# Mutating a nanobody against head decoration protein D

The target is bacteriophage lambda head decoration protein D, from Psychrobacter: MLNTPYRDGISLPLMIAAITTITEGELVAVNSTGEAVPATDADAKYLMGRSETTASPEAPASNNTIVITRNRQFLLSNDATNPVTAADIGTTVVLTAKNTVGKFTDGDPAALGVGTLMGVDYSGKAWVEIGGAPVGILGA

The starting nanobody is: EVQLVESGGGLVQPGRSLTLSCAASGFTLYRRYSGWYRQAPGKQRELVAAILLRDIDYADSVKGRFTISRDNAKNSIYLQMNSLRPEDTALYYCAAHKNEYSPAYWGQGTQVTVSS

Structure prediction before any mutation:
Amino acid sequence: MLNTPYRDGISLPLMIAAITTITEGELVAVNSTGEAVPATDADAKYLMGRSETTASPEAPASNNTIVITRNRQFLLSNDATNPVTAADIGTTVVLTAKNTVGKFTDGDPAALGVGTLMGVDYSGKAWVEIGGAPVGILGA
Amino acid sequence: EVQLVESGGGLVQPGRSLTLSCAASGFTLYRRYSGWYRQAPGKQRELVAAILLRDIDYADSVKGRFTISRDNAKNSIYLQMNSLRPEDTALYYCAAHKNEYSPAYWGQGTQVTVSS
Repeated sequence: MLNTPYRDGISLPLMIAAITTITEGELVAVNSTGEAVPATDADAKYLMGRSETTASPEAPASNNTIVITRNRQFLLSNDATNPVTAADIGTTVVLTAKNTVGKFTDGDPAALGVGTLMGVDYSGKAWVEIGGAPVGILGA
Repeated sequence: EVQLVESGGGLVQPGRSLTLSCAASGFTLYRRYSGWYRQAPGKQRELVAAILLRDIDYADSVKGRFTISRDNAKNSIYLQMNSLRPEDTALYYCAAHKNEYSPAYWGQGTQVTVSS
């Protein structure tokens, strides 16, 4: 019997892409070579989770890695123009601004899927589950 | 390759309106931090309005008078400039970035002159 190693998959280190900065608390994606970029980066391919650290290839840290959290529900801002509501629970939500999600619409070319809507709090913010298989680009 | 083409500049009287257009080819504007910058003679280039995904930002000096918009089907951004003032006179540039830390791609600029 093979003893295949495992890990819990909640905390994940990633190498950051060149010429980018990722700030603690920011949603993080990977690009086509598996490097971490901010979710708002044009090269974002798969939304991975929330960064637990700040990383930049420049001083003072000269840090080219981050640690992200996934397989959790995150409270994210709700899009002002086309917000998600309780009726959207169970649907895939898309990135509409930094740490902000909304409904996917046909007018959103190459929208980045964030995760599954699990609730809307009393202030109108969205609980989004990010984990399992990344959603990727919608509408492409 | 990557190209940004501005149009719509001209001479207008104070208080009038003008619409600038910027068409992009070679990439999708929706996914890029993009917008309008202006440079008046003897001044540094300054941000006027920017859009990324659904998020919009304006310079304080133009809030309430200018509106940025994007037509995703035409891969174009627009700047609707209302209540124009002489101090809005500048060369207006369209720009798009991969991210806020990356160099921008720039258009050639379109002149807006607000004068009696």

The site is mostly loops. CDR1 reaches target residues D41 to A44 and D108 to A110. CDR2 meets the target's L95 to A97 strand, along with T40, D79 and D108, while CDR3 covers target T20, T21 and the acidic pair D41 and D43. Numbering runs sequentially along each chain rather than following an antibody scheme. Nothing here is measured: every structure and outcome is a prediction.

## The CDR side chains around target T40 and A42

What L52F/L53Y/Y101F does to predicted binding is weaken it greatly. In the starting nanobody, L52 rests on target T40, L53 on target L95 and T96, and Y101 on target T20 and T21. The mutant cannot be placed reliably on the target. Two aromatic rings may crowd CDR2, but no single mutation can be blamed, and the starting design stays.

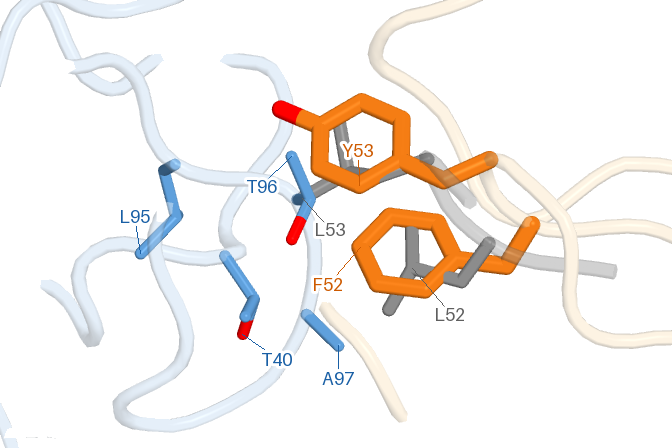
L52F and L53Y, with old side chains in gray, new ones in orange, and target T40, L95, T96 and A97 in blue. Dashes in these pictures mark polar contacts in a single prediction; the text follows the consensus of the predictions, so the two can differ.

Once R32Y/Y33F is introduced, the nanobody is predicted to bind more tightly. Y32 lies against target A42, as the arginine did, and position 33 has no consistent target contact before or after. In CDR3, K98 gives up its salt bridge to target D41 and packs against target A42, while Y101 gains target I19. An aromatic face may suit the alanine's methyl group, though the two mutations are not tested separately. Both carry forward.

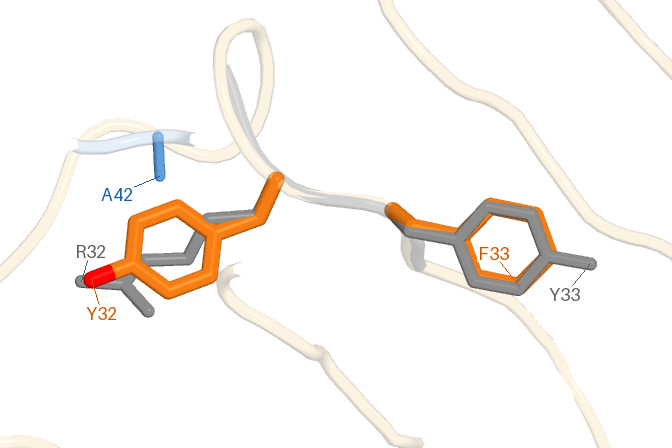
R32Y/Y33F beside target A42.

Now, when it comes to L52H, modelled binding gets better. Histidine keeps the leucine's packing against target T40 and adds a hydrogen bond to that residue's backbone. Nanobody F33 now touches T40 too. The likely advantage is a side chain that both fills the space and satisfies a polar backbone group. L52H joins the best design so far.

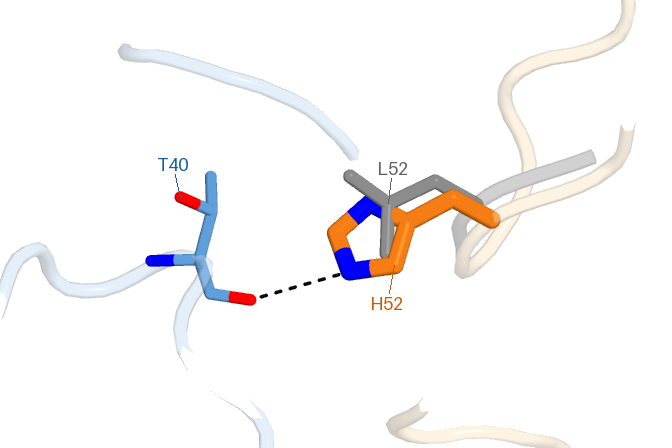
L52H beside target T40.

## CDR1 and CDR2 around the target strand and the D108 loop

What L29I does to computed binding is leave it about as it is. Neither isomer has a lasting contact with the target, which fits a neutral result for such a conservative swap. The best design so far keeps L29.

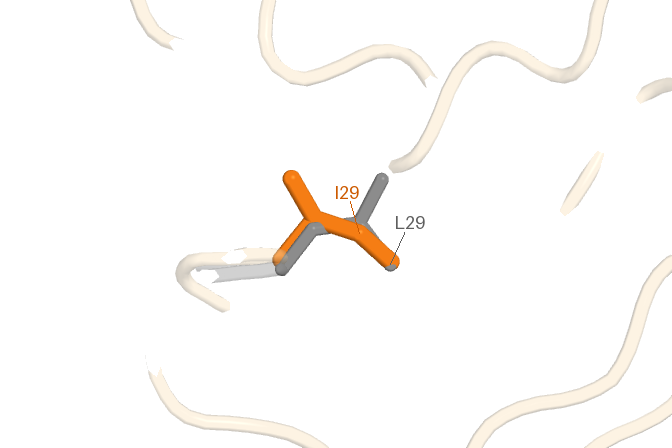
L29I, with no target residue near enough to draw.

With R54Y in place, the nanobody becomes a weaker binder in the prediction. R54 forms salt bridges with target D79 and D108 and a hydrogen bond to the backbone of target K103. Tyrosine retains the packing and backbone pairing with target T96, but replaces those other contacts with a hydrogen bond to D108. A neutral hydroxyl is probably a poor substitute for positive charge between aspartates, and R54 stays.

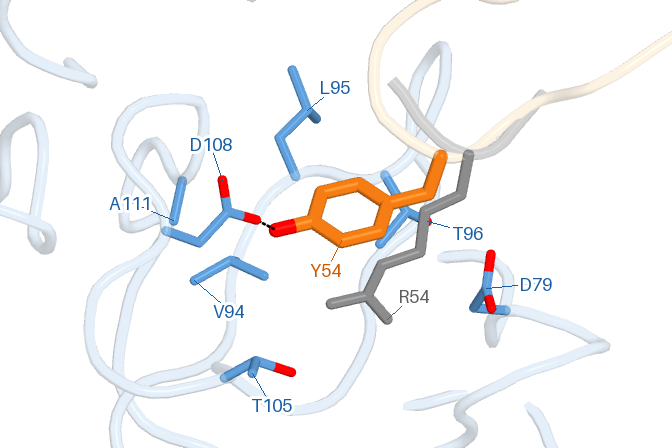
R54Y among target residues including D79, T96 and D108.

As for Y30E/L53H/Y101Q, predicted binding gets much worse. The replaced side chains all provide packing: Y30 against target P109, L53 against target L95 and T96, and Y101 against target T20 and T21. No trustworthy complex emerges for the mutant. Lost nonpolar surface or a glutamate near target D108 could contribute, but both are guesses. The set is dropped.

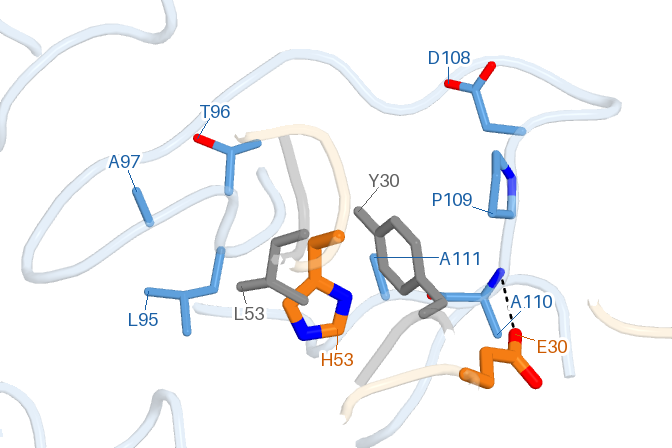
Y30E and L53H with target L95 to A97 and D108 to A111.

## Polar contacts in CDR3 and CDR2

What Y101D does to expected binding is leave it roughly unchanged. The ring's packing against target T20 and T21 gives way to hydrogen bonds with the side chain and backbone of T21. Threonine offers both a methyl and a hydroxyl, so one kind of contact may compensate for the other. Y101 is retained.

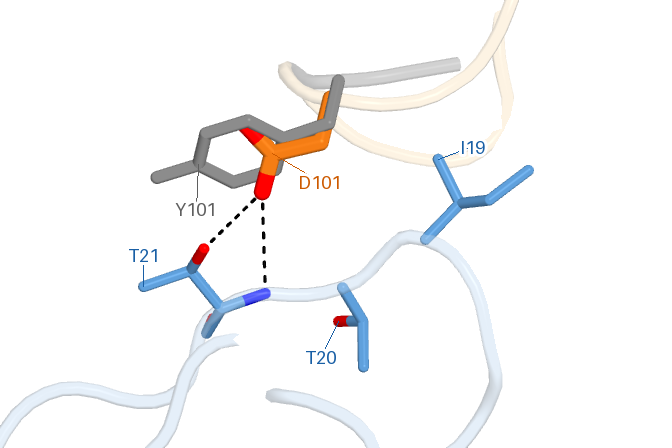
Y101D beside target I19, T20 and T21.

Once R54G is introduced, the design is predicted to be a far weaker binder. Glycine still pairs with the backbone of target T96, but loses the packing there, the salt bridges to target D79 and D108, and the hydrogen bond to target K103. Nanobody R31 and N72 also shed some contacts. Alongside the milder loss with tyrosine, this suggests that both bulk and charge matter here. The arginine stays.

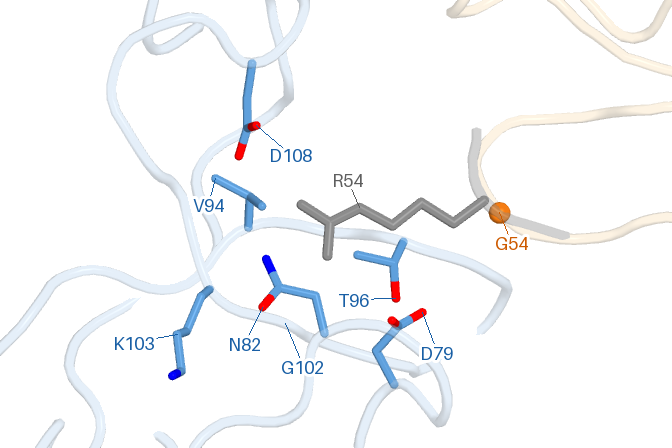
R54G among target residues including D79, T96, K103 and D108.

When it comes to N99I, computed binding gets far worse. The asparagine hydrogen-bonds to target D41 and the backbone of target I19, linking two loops. Isoleucine merely leans on D41, and nanobody Y101 loses its hold on target T20 and T21. The amide probably both satisfies polar partners and positions CDR3, so a hydrocarbon of similar size cannot stand in for it. N99 is kept.

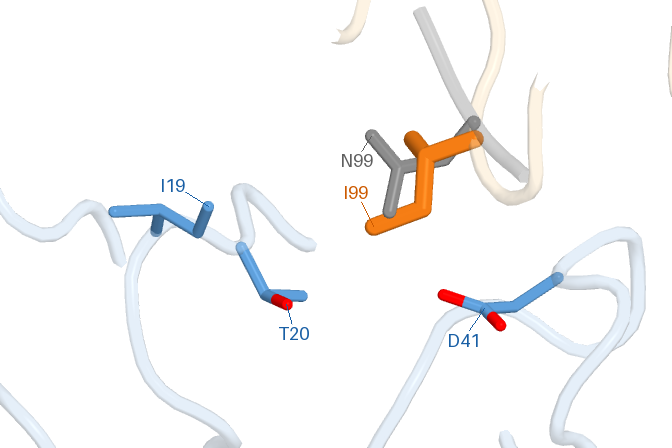
N99I with target I19, T20 and D41.

## Facing target P109 and the T40 to D43 loop

What L29I/Y30G/H52F does to modelled binding is weaken it sharply. Position 29 remains out of steady contact, G30 gives up the tyrosine's packing against target P109, and F52 touches target T40 without the histidine's hydrogen bond. That missing bond is a plausible cause given the L52H result, although this combination does not isolate it. None of these mutations is carried on from here.

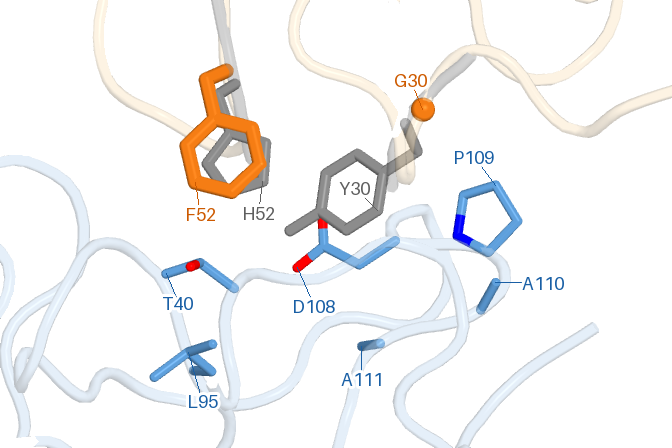
H52F and Y30G with target T40, L95 and D108 to A111.

Once Y30N/K98D goes in, the nanobody is expected to bind more weakly. N30 trades packing against target P109 for a hydrogen bond to the backbone of target A110. Nanobody D98 still pairs with the backbone of target A42, but loses the salt bridge to target D43 and puts negative charge beside both D41 and D43. Repulsion is a reasonable explanation, apparently not offset by a new salt bridge from nanobody E100 to the target's own K98. The pair is discarded.

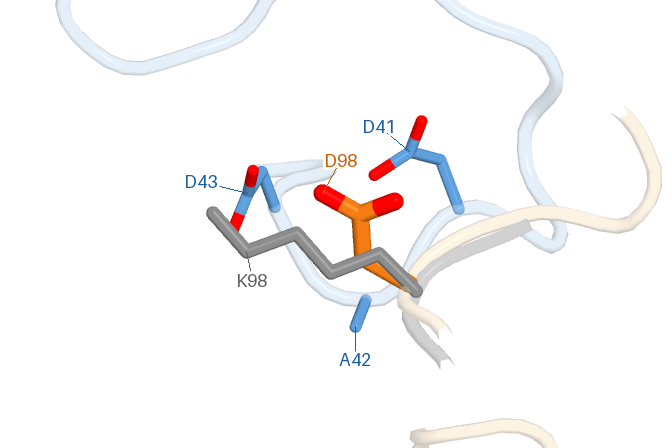
K98D facing target D41, A42 and D43.

Turning to Y32V, predicted binding gets worse. Tyrosine sits against target A42, whereas the shorter valine only grazes it. Since the original arginine also reaches A42, length seems to matter at this position. Y32 remains.

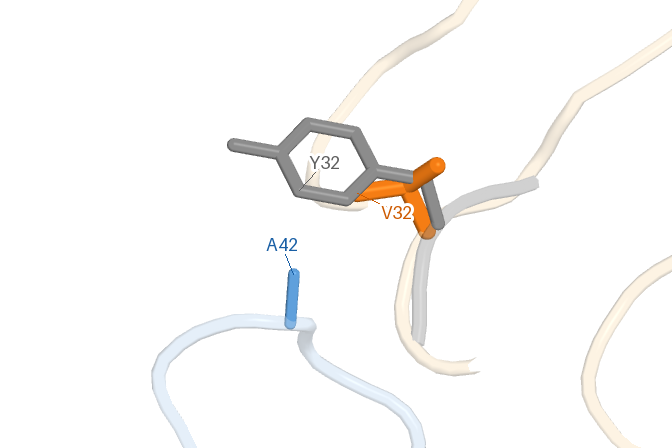
Y32V beside target A42.

What Y30G/H97R/A104P does to predicted binding is strengthen it. G30 loses the contact with target P109, and nanobody positions 97 and 104 have no stable target contact in either form. Nanobody R31 shifts a hydrogen bond from the backbone of target A44 to that of A39 and gains packing against target L112. The contacts do not clearly explain the gain; glycine and proline may alter the shapes the loops prefer. All three mutations enter the best design so far.

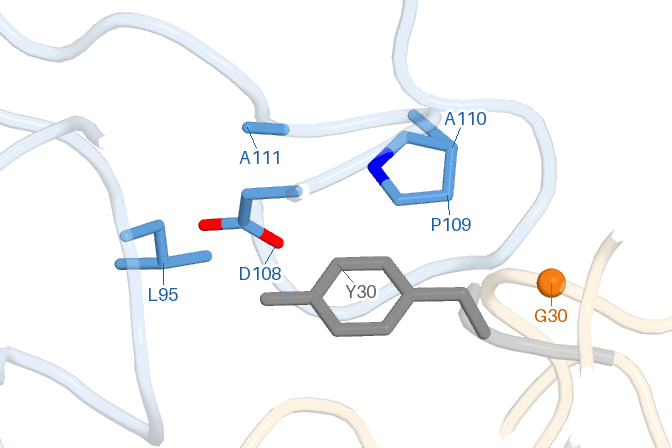
Y30G with target L95 and D108 to A111.

## CDR2 and the residues over target A42

Once Y32K/R54Y is introduced, the nanobody is modelled as a much weaker binder. Beforehand, Y32 covers target A42, and R54 engages target T96 and forms a salt bridge with target D108. The mutant has no dependable binding geometry, so its contacts are unknown. R54Y is unfavorable alone in an earlier design, and losing the ring at 32 may add to the cost. Neither is kept.

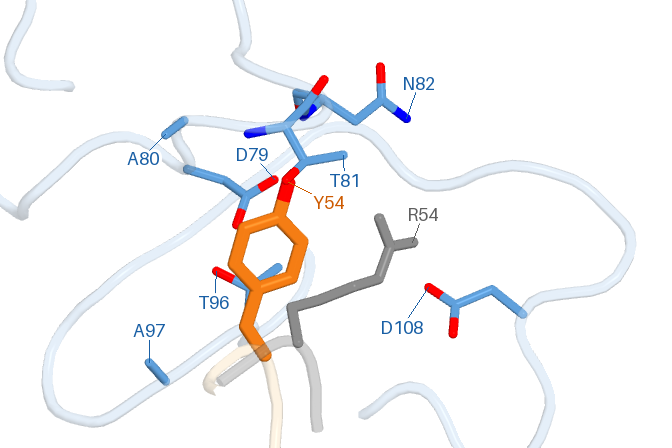
R54Y overlaid on the earlier design's pose, near target D79, T96 and D108.

Now, when it comes to H52E/L53I/K98F, computed binding gets far worse. The mutations replace the histidine that bonds to target T40, the leucine against target L95 and T96, and the lysine paired with target D43. The predicted complex is too uncertain to read. Adding an acid and removing a base near an acidic loop is plausibly unfavorable, but the individual effects cannot be separated. The set is dropped.

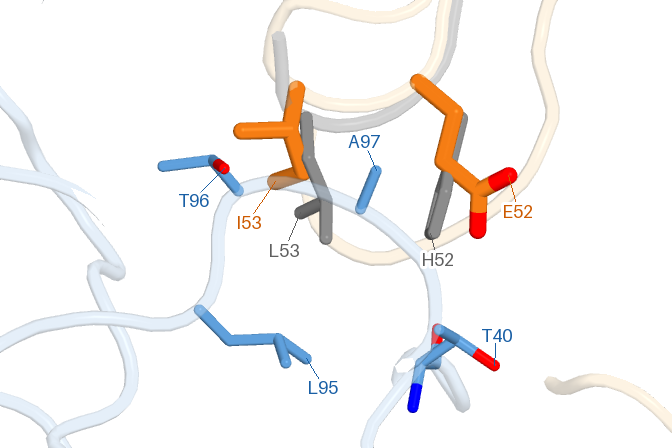
H52E and L53I overlaid on the earlier design's pose, with target T40 and L95 to A97.

## The whole interface

The best design overall carries Y30G/R32Y/Y33F/L52H/H97R/A104P. It has a confidently modelled interface and is predicted to bind far better than the start.

Its sequence is: EVQLVESGGGLVQPGRSLTLSCAASGFTLGRYFSGWYRQAPGKQRELVAAIHLRDIDYADSVKGRFTISRDNAKNSIYLQMNSLRPEDTALYYCAARKNEYSPPYWGQGTQVTVSS

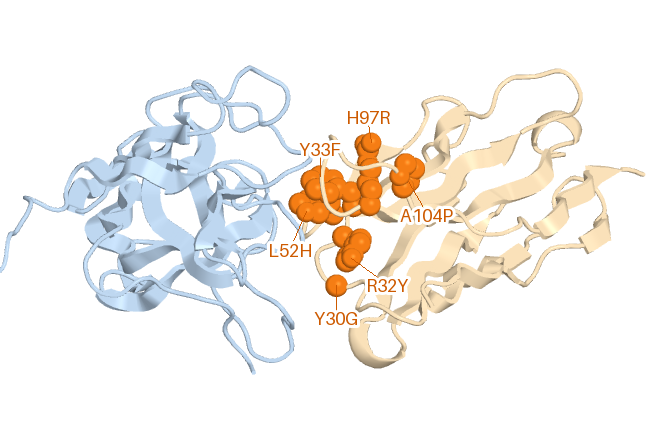
The final complex, with the target in pale blue, the nanobody in pale orange, and side chains that differ from the start as orange spheres.

The predictions favor a nanobody that meets this target's aspartates with positive charge and its exposed backbone with hydrogen bonds. That means arginine at 54 for target D108, probably lysine at 98 for target D43, asparagine at 99 between target I19 and D41, and histidine at 52 for target T40. Nanobody R31 bonds to backbone in two target loops, though it is never varied.

Around these, the favored packing comes from a large side chain such as tyrosine at 32 over target A42, with F33 against target T40 and L53 on the target strand. Nanobody position 29 accepts isoleucine, 101 accepts aspartate, and 30 can be glycine, at least alongside R97 and P104.

The predictions argue against removing the charge at 54, shortening 32 or making 99 hydrophobic. With less certainty, because those mutations only come in groups, they also discourage acids at 52 or 98 and bulky aromatics at 52 and 53.